# Fitting a minibinder to an RNA pseudouridylate synthase

A histidine, neighboured in sequence by a proline and two phenylalanines, marks a ring-rich patch on our target, an RNA pseudouridylate synthase from Sporolactobacillus inulinus. Our binder is a 63-residue protein with three helices. All structures and binding outcomes here are computed, and none has been tested by experiment.

Target sequence: MLVAKNRFSHERFFKMQKKREIHRRYLACVQGTIDQDQGVIDAPIGRKEGSAIERCVDWREGRRAITHYKVLQRSADWTLVAVRLQTGRTHQIRVHFASIGHPLLGDDLYGGPLTLINRQALHSFEVSFIHPFTGKLMHVHQQCPGDMLRLMHEPINLEKI

Starting binder: NEAEEFVKALFPGFDKEDEDDKKFMKKILEAVEKERERNGGKDDEEEQIKIEQLIIKELAEYQ

A model of the two together, with the target as the first chain:
Amino acid sequence: MLVAKNRFSHERFFKMQKKREIHRRYLACVQGTIDQDQGVIDAPIGRKEGSAIERCVDWREGRRAITHYKVLQRSADWTLVAVRLQTGRTHQIRVHFASIGHPLLGDDLYGGPLTLINRQALHSFEVSFIHPFTGKLMHVHQQCPGDMLRLMHEPINLEKI
Amino acid sequence: NEAEEFVKALFPGFDKEDEDDKKFMKKILEAVEKERERNGGKDDEEEQIKIEQLIIKELAEYQ
């Protein structure tokens, strides 16, 4: 569904125009158990010195990066989170969760195991933005892929989270 | 280029001096062009949606 539907959307649309914000939500499955039901990872991200591709938390020269998460399901070996981004730094989710000791499953570059999934367990399920050419409020949704569905205890209703 | 502007709108952290970001932008614009060639160069709403969905998917994987 690519169009605004009600007055609530109108108020949100105005705020997004004012700030030129992009609202992104992801599903991520991270290694280990996160005890807090929700949290904020607020740590700047920069390039890792000596690496062609790695990023890291960099308090001296990093760019502002803020990641909000809410736990959806837990096991002893992994935690499924809904992630909301205000900023979009390269590898932001991957770096932030690794930085708190919970790298994404399948994310070999940042220390996540490959035992349950062959790629970072990360899926963009919602993005909302003001279309740069038409000015319309856009809501783009994407179904959860099968490999991530197989990680979960039970399917998540993406409309309720 | 409209595709490039669309990428930048959805990637505000894009750094034009970062070699990885430049390489990514080149790669995604080439993928867009390949999709346009696949569709015979048609520029209708359905094709525009496909191109935008391609860009959104690639950004999610890059980030």
């Amino acid at each position: 569904m690519l169009v605004a539907k009600n007055r609530f959307s109108h108020e949100r649309f105005f705020k997004m125009q004012k700030k030129r914000e992009i609202h992104r939500r992801y599903l991520a499955c991270v290694q280990g158990t996160i005890d807090q039901d929700q949290g904020v990872i607020d740590a700047p991200i920069g390039r890792k010195e000596g690496s062609a591709i790695e990023r890291c938390v960099d308090w001296r020269e990093g760019r502002r990066a803020i990641t909000h998460y809410k736990v959806l399901q837990r096991s002893a070996d992994w935690t499924l989170v809904a992630v909301r981004l205000q900023t979009g730094r390269t590898h932001q989710i991957r770096v932030h969760f690794a930085s708190i000791g919970h790298p994404l499953l399948g994310d070999d570059l940042y220390g996540g195991p490959l035992t349950l999934i062959n790629r970072q367990a990360l899926h963009s399920f919602e993005v909302s933005f003001i279309h740069p050419f038409t000015g319309k409020l856009m809501h783009v949704h994407q179904q959860c892929p099968g490999d991530m569905l197989r990680l979960m205890h039970e399917p998540i209703n993406l409309e309720k989270i | 280029n409209e595709a490039e502007e669309f990428v930048k709108a959805l990637f505000p952290g894009f750094d034009k001096e970062d070699e990885d970001d430049k390489k990514f932008m080149k790669k995604i614009l080439e993928a867009v062009e390949k999709e346009r060639e696949r569709n015979g160069g048609k520029d209708d709403e359905e094709e525009q949606i496909k191109i935008e969905q391609l860009i959104i998917k690639e950004l999610a994987e890059y980030q």

That histidine is target His131. Binder Phe6, in helix 1, rests against it and against target Phe129, Pro132 and Phe133. Elsewhere, binder aspartates pair with target Arg47 and Arg55, and the binder's C-terminus lies near target Gly88 and Thr90. Every mutation is made in the binder, and each variant is compared with the current lead, initially the starting design.

## 1. p.Tyr62Val

Tyr62, at the end of helix 3, leans on target Thr90. With valine here, the design ranks far worse, and no reliable bound arrangement emerges. A short, branched side chain may fail to reach the surface that tyrosine covers.

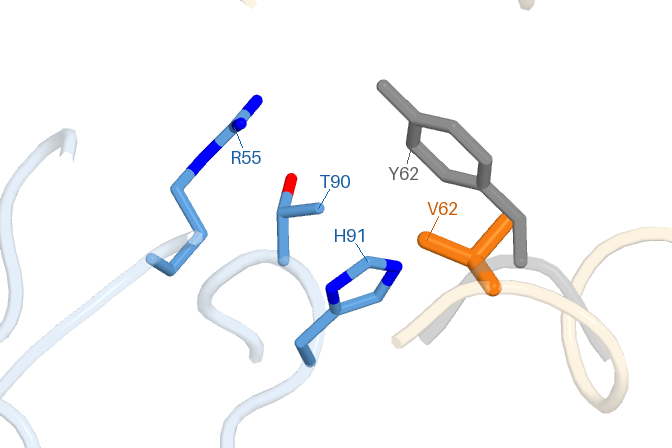
p.Tyr62Val is overlaid on the earlier design's pose near target Arg55, Thr90 and His91, with the old side chain gray, the new one orange and target residues blue. Dashes in these pictures mark polar contacts in a single prediction; the text follows the consensus of the predictions, so the two can differ.

## 2. p.Asp20Glu

Asp20, in helix 2, forms a salt bridge with target Arg55. The glutamate variant is predicted to bind more tightly and becomes the current lead. Glu20 keeps the negative charge but only brushes target Arg47, Ala52, Ile53 and Arg55, so its contacts do not explain the gain.

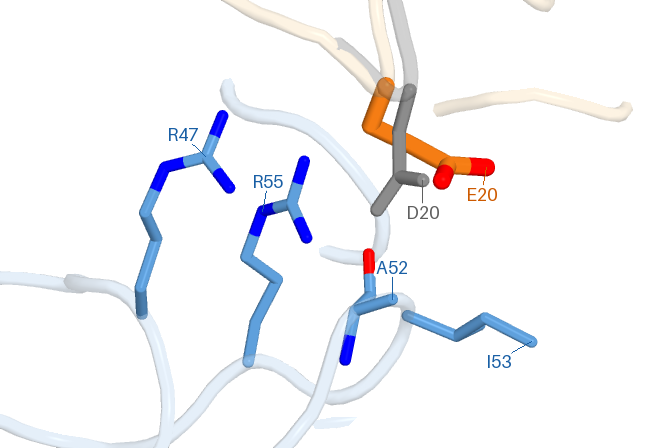
p.Asp20Glu is shown with target Arg47, Ala52, Ile53 and Arg55.

## 3. p.Pro12Leu

Pro12, in the loop after helix 1, sits against target Ile22. Leucine is predicted to be severely damaging, and the complex cannot be modelled with confidence. Both side chains are nonpolar, which suggests that proline's restraint on the backbone is what matters.

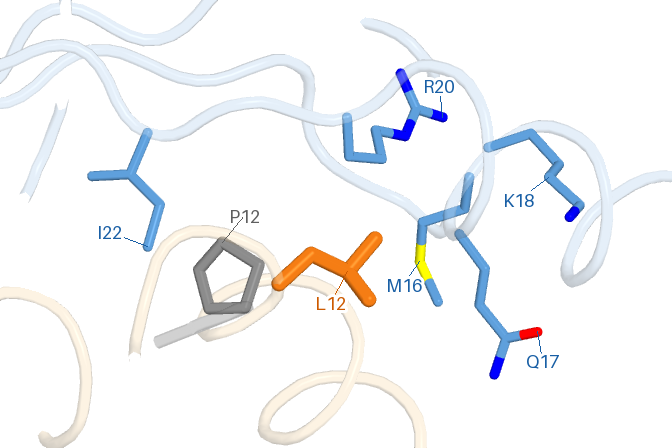
p.Pro12Leu is shown with target Met16, Gln17, Lys18, Arg20 and Ile22.

## 4. p.Phe11Leu and p.Asp18Glu

Both positions lie in that same loop: Phe11 grazes target Ile22 and Thr90, while Asp18 pairs with target Arg47. The double variant ranks much worse and has no dependable placement. A smaller residue at 11 could loosen the fold, or a longer acid at 18 could misplace the charge; we cannot separate the two.

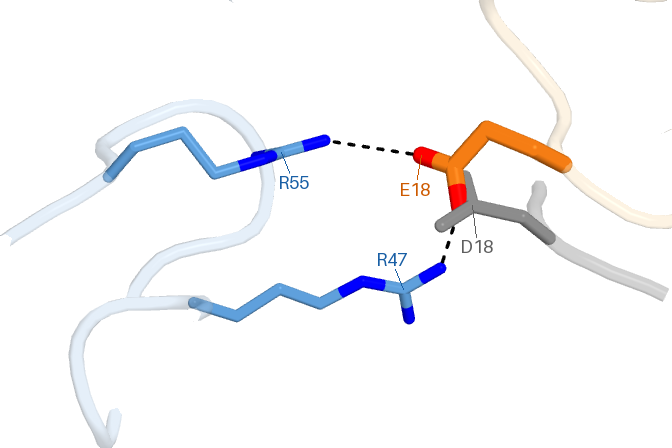
p.Asp18Glu is shown with target Arg47 and Arg55.

## 5. p.Ala60Arg

Ala60, in helix 3, makes only slight contact with target Tyr26 and Ser124. Predicted binding is far weaker with arginine, and the binder's position becomes uncertain. Light contact need not mean spare room: a long, charged side chain probably crowds the target's strands.

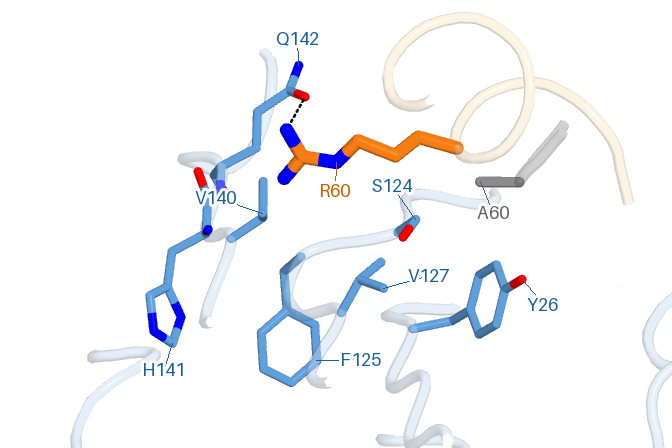
p.Ala60Arg is shown among target residues including Tyr26, Ser124, Val127 and Gln142.

## 6. p.Glu5Arg and p.Asp21Thr

Glu5, in helix 1, lies against target Phe133, and Asp21, in helix 2, skims target Thr90. Together the mutations rank far worse, leaving no trustworthy model of the complex. Each removes an acid from a binder that faces several arginines, a possible cause, though neither can be blamed individually.

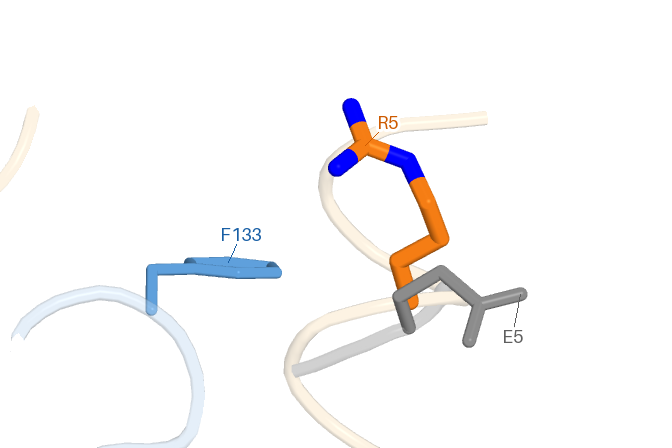
p.Glu5Arg is overlaid on the earlier design's pose beside target Phe133.

## 7. p.Glu52Asp

Glu52, in helix 3, both hydrogen-bonds to target His131 and packs against it. Shortening it by one methylene is predicted to be highly damaging. Asp52 keeps the hydrogen bond but loses the packing, so glutamate's reach seems to matter as well as its charge.

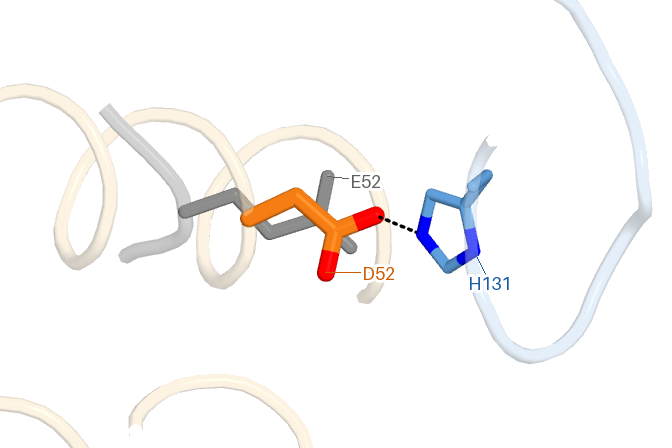
p.Glu52Asp is shown with target His131.

## 8. p.Asp21Gln

Asp21 has just a glancing contact with target Thr90. The glutamine variant is predicted to bind more weakly. Gln21 hydrogen-bonds to that threonine, as do binder Asp18 and Tyr62, but Asp18 loses its salt bridge to target Arg47, and binder Glu2 and Glu5 leave target Phe133. The new hydrogen bonds apparently do not repay the lost charge and contacts.

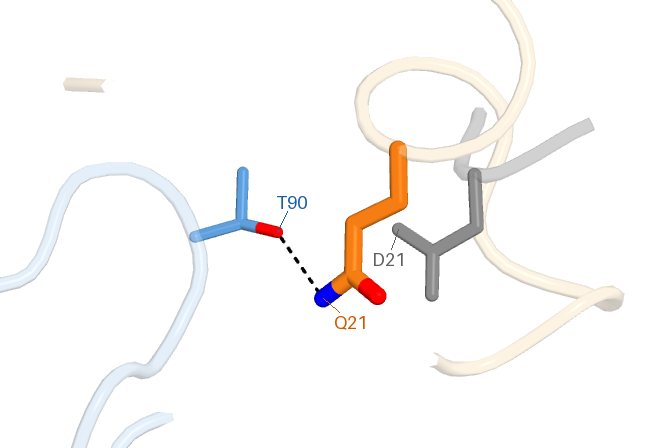
p.Asp21Gln is shown with target Thr90.

## 9. p.Glu5Val

Glu5 rests on the ring of target Phe133. Valine is predicted to be tolerated, with little change in rank, and is not carried forward. It covers the same ring, while binder Glu17 gains a hydrogen bond to target Arg47 involving the backbone. This contact seems not to require an acid at 5.

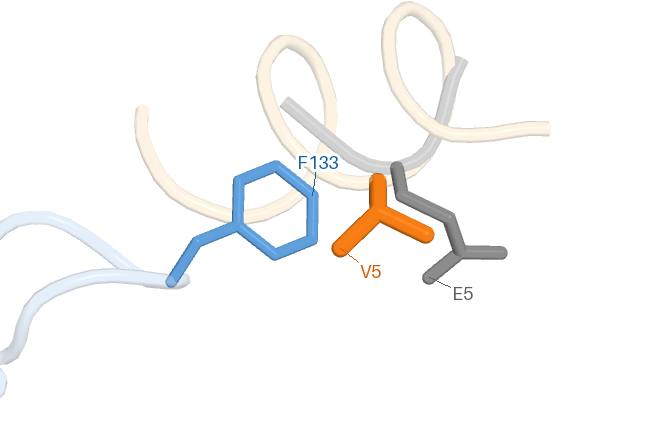
p.Glu5Val is shown with target Phe133.

## 10. p.Glu2Asp and p.Glu61Thr

Glu2, in helix 1, also touches target Phe133, while Glu61, in helix 3, just reaches target Gln120. The variant ranks about level with the current lead, which stays. Asp2 preserves the ring contact and Thr61 has no persistent partner, suggesting that both positions are peripheral.

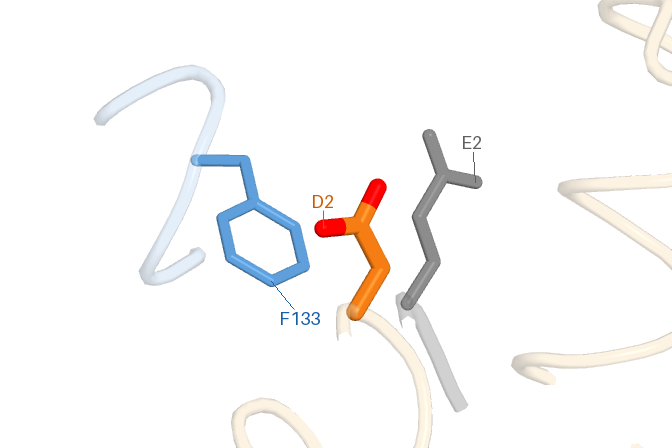
p.Glu2Asp is shown with target Phe133.

## 11. p.Glu52Asp and p.Tyr62Asn

Glu52 engages target His131, and Tyr62 covers target Thr90. This pair is predicted to bind far more weakly, with no convincing bound orientation. Asp52 alone is already very costly, so we learn little about asparagine at 62.

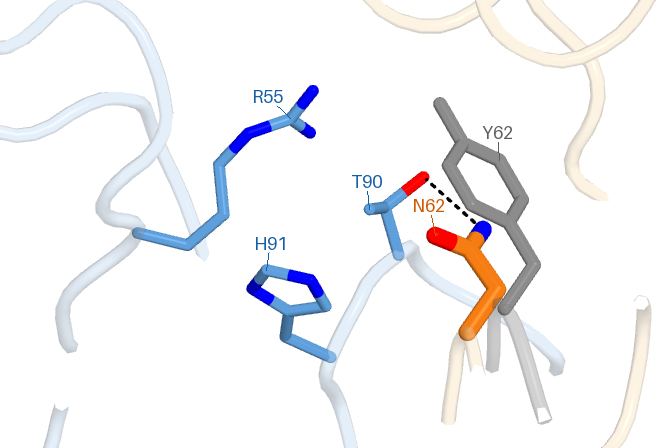
p.Tyr62Asn is shown with target Arg55, Thr90 and His91.

## 12. p.Gln63Phe

The terminal Gln63 touches target Gly88 and shares a backbone hydrogen bond with target His91. Phenylalanine is predicted to be advantageous, and this variant takes over as the current lead. The ring settles against target Arg24, Gly88 and Arg89, while its backbone bonds to the backbones of target Gln92 and Ile93. Arginines offer sizeable surfaces for aromatic packing, which plausibly helps anchor the terminus.

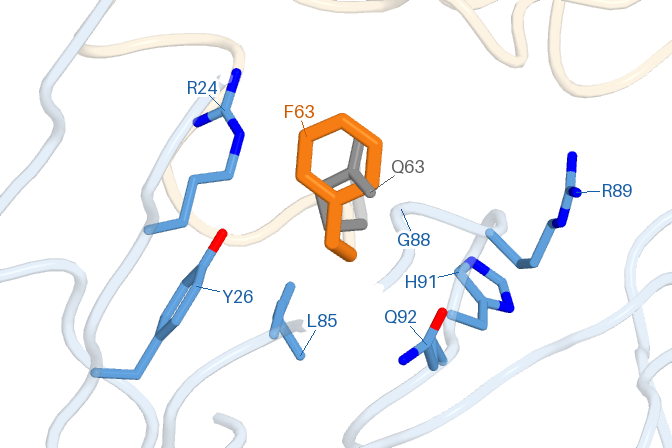
p.Gln63Phe is shown among target residues including Arg24, Gly88, Arg89, His91 and Gln92.

## 13. p.Glu52Thr and p.Phe63His

Glu52 holds target His131, while Phe63 lies against target Arg24, Gly88 and Arg89. The combination ranks worse. The binder shifts: Thr52 meets target Phe129 and Val140, and His63 moves to target Thr90, giving up the backbone bonds. Binder Glu45 gains a salt bridge to target Lys136, but binder Asp21 loses one to target Arg55. Disturbing either anchor could account for the decline.

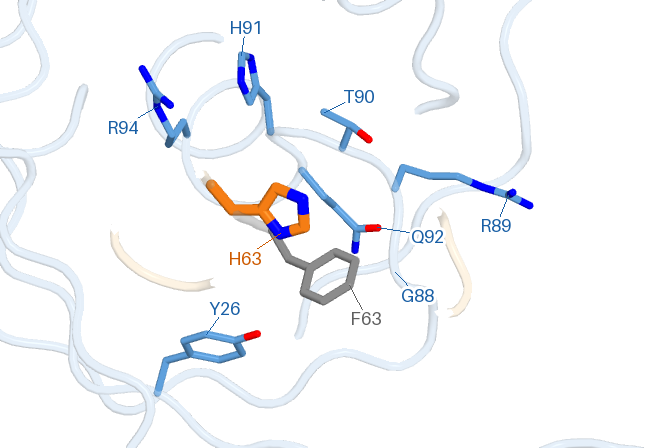
p.Phe63His is shown among target residues including Gly88, Arg89, Thr90 and Gln92.

## 14. p.Glu52Arg

This mutation reverses the charge of Glu52, the hydrogen-bond partner of target His131. The design ranks far below the current lead. Arg52 leaves the histidine and merely grazes target Met138; binder Phe6 loses target Phe133, and binder Asp21 loses target Arg55. Length without a hydrogen-bond acceptor appears insufficient.

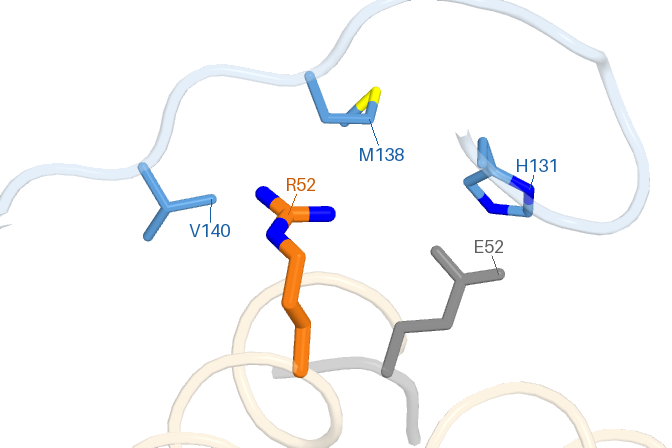
p.Glu52Arg is shown with target His131, Met138 and Val140.

## 15. p.Ile56Thr and p.Tyr62Met

In helix 3, Ile56 contacts target Phe129 and Val140, while Tyr62 rests on target Thr90 and bonds, backbone to backbone, with target His91. Tighter binding is predicted, and both mutations enter the current lead.

Thr56 nestles against target Val127 and Val140, and Met62 keeps both of tyrosine's interactions. Binder Glu20 now packs against and hydrogen-bonds to target His91, and binder Lys57 reaches target Val140, though binder Glu5 leaves target Phe133. A smaller residue at 56 and a flexible one at 62 may let the helix seat better, but the credit cannot be divided.

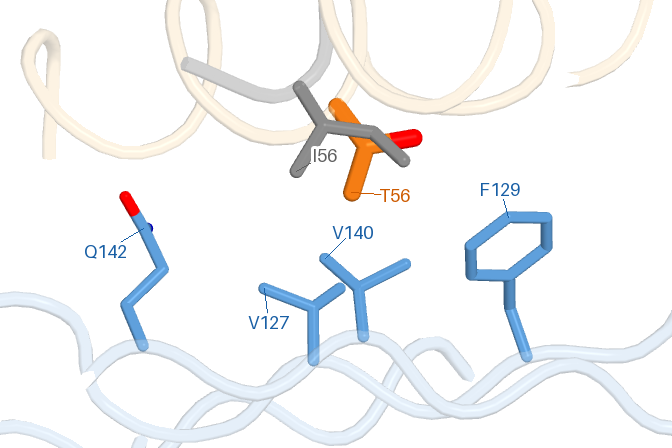
p.Ile56Thr is shown with target Val127, Phe129, Val140 and Gln142.

## 16. p.Glu52Asp

In the updated lead, Glu52 still packs against target His131 and hydrogen-bonds to it. Aspartate again brings much weaker predicted binding. This time it scarcely reaches target His131 and Met138. Binder Phe6 loses target His131 and Phe133, and binder Ala9 loses target Pro132, despite added contacts from binder Glu2 and Phe63. Glutamate may therefore help hold helix 1 on this patch.

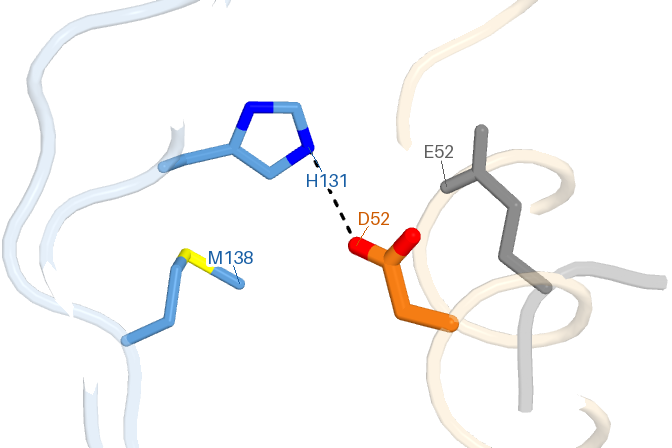
p.Glu52Asp is shown with target His131 and Met138.

## 17. p.Leu10Arg and p.Phe63Trp

Leu10, in helix 1, lies against target Ile22 and Phe129 and has a backbone hydrogen bond with target Arg24. Phe63 contacts target Arg24, Leu85, Gly88 and Arg89. The pair is predicted to be strongly damaging.

Trp63 adds interactions with target Tyr26 and Arg94, but the binder shifts. Arg10 loses target Phe129, and binder Phe6 comes away from target Phe129, His131 and Pro132. Either a charge in this nonpolar patch or an oversized terminal ring could be responsible.

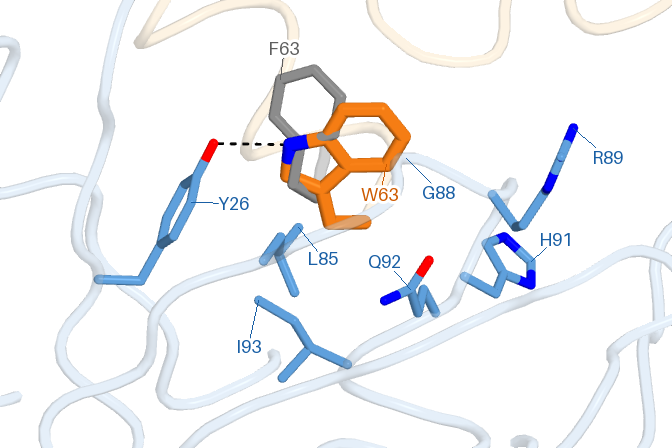
p.Phe63Trp is shown among target residues including Tyr26, Leu85, Gly88, Arg89 and Ile93.

## What this target wants

The best design is variant 15, carrying p.Asp20Glu, p.Ile56Thr, p.Tyr62Met and p.Gln63Phe. It ranks far better than the start, and its interface is predicted with confidence.

Final binder: NEAEEFVKALFPGFDKEDEEDKKFMKKILEAVEKERERNGGKDDEEEQIKIEQLITKELAEMF

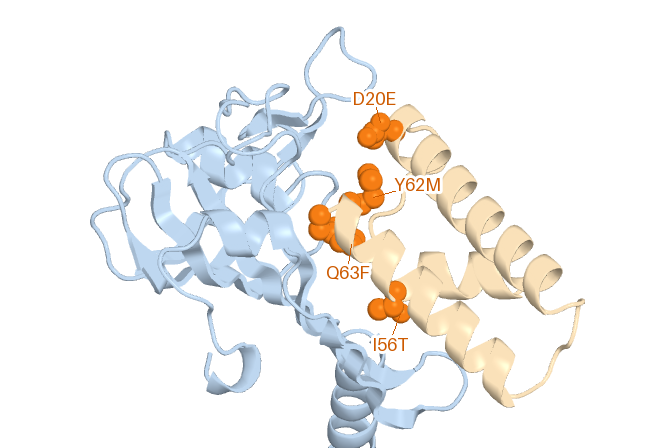
The final complex shows the target in pale blue and the binder in pale orange, with side chains that differ from the start as orange spheres.

The predictions favor nonpolar binder residues at 6, 9 and 10 over the target's Phe129 to Phe133 patch, with glutamate at 52 meeting target His131. They favor acids at binder positions 18 and 21 facing target Arg47 and Arg55, and glutamate at 20 beside target His91. Along helix 3, the preferred combination is a compact threonine at 56 against target Val127 and Val140, alanine at 60, and a long methionine at 62 on target Thr90. A terminal phenylalanine suits the surface around target Arg24 and Arg89.

Binder positions 2, 5 and 61 accept some change. The predictions argue against shortening or reversing the charge of Glu52, neutralizing Asp21, replacing Pro12 with leucine, or placing arginine at 60 or valine at 62. They also warn against gaining local contacts at the cost of displacing the rest of the binder.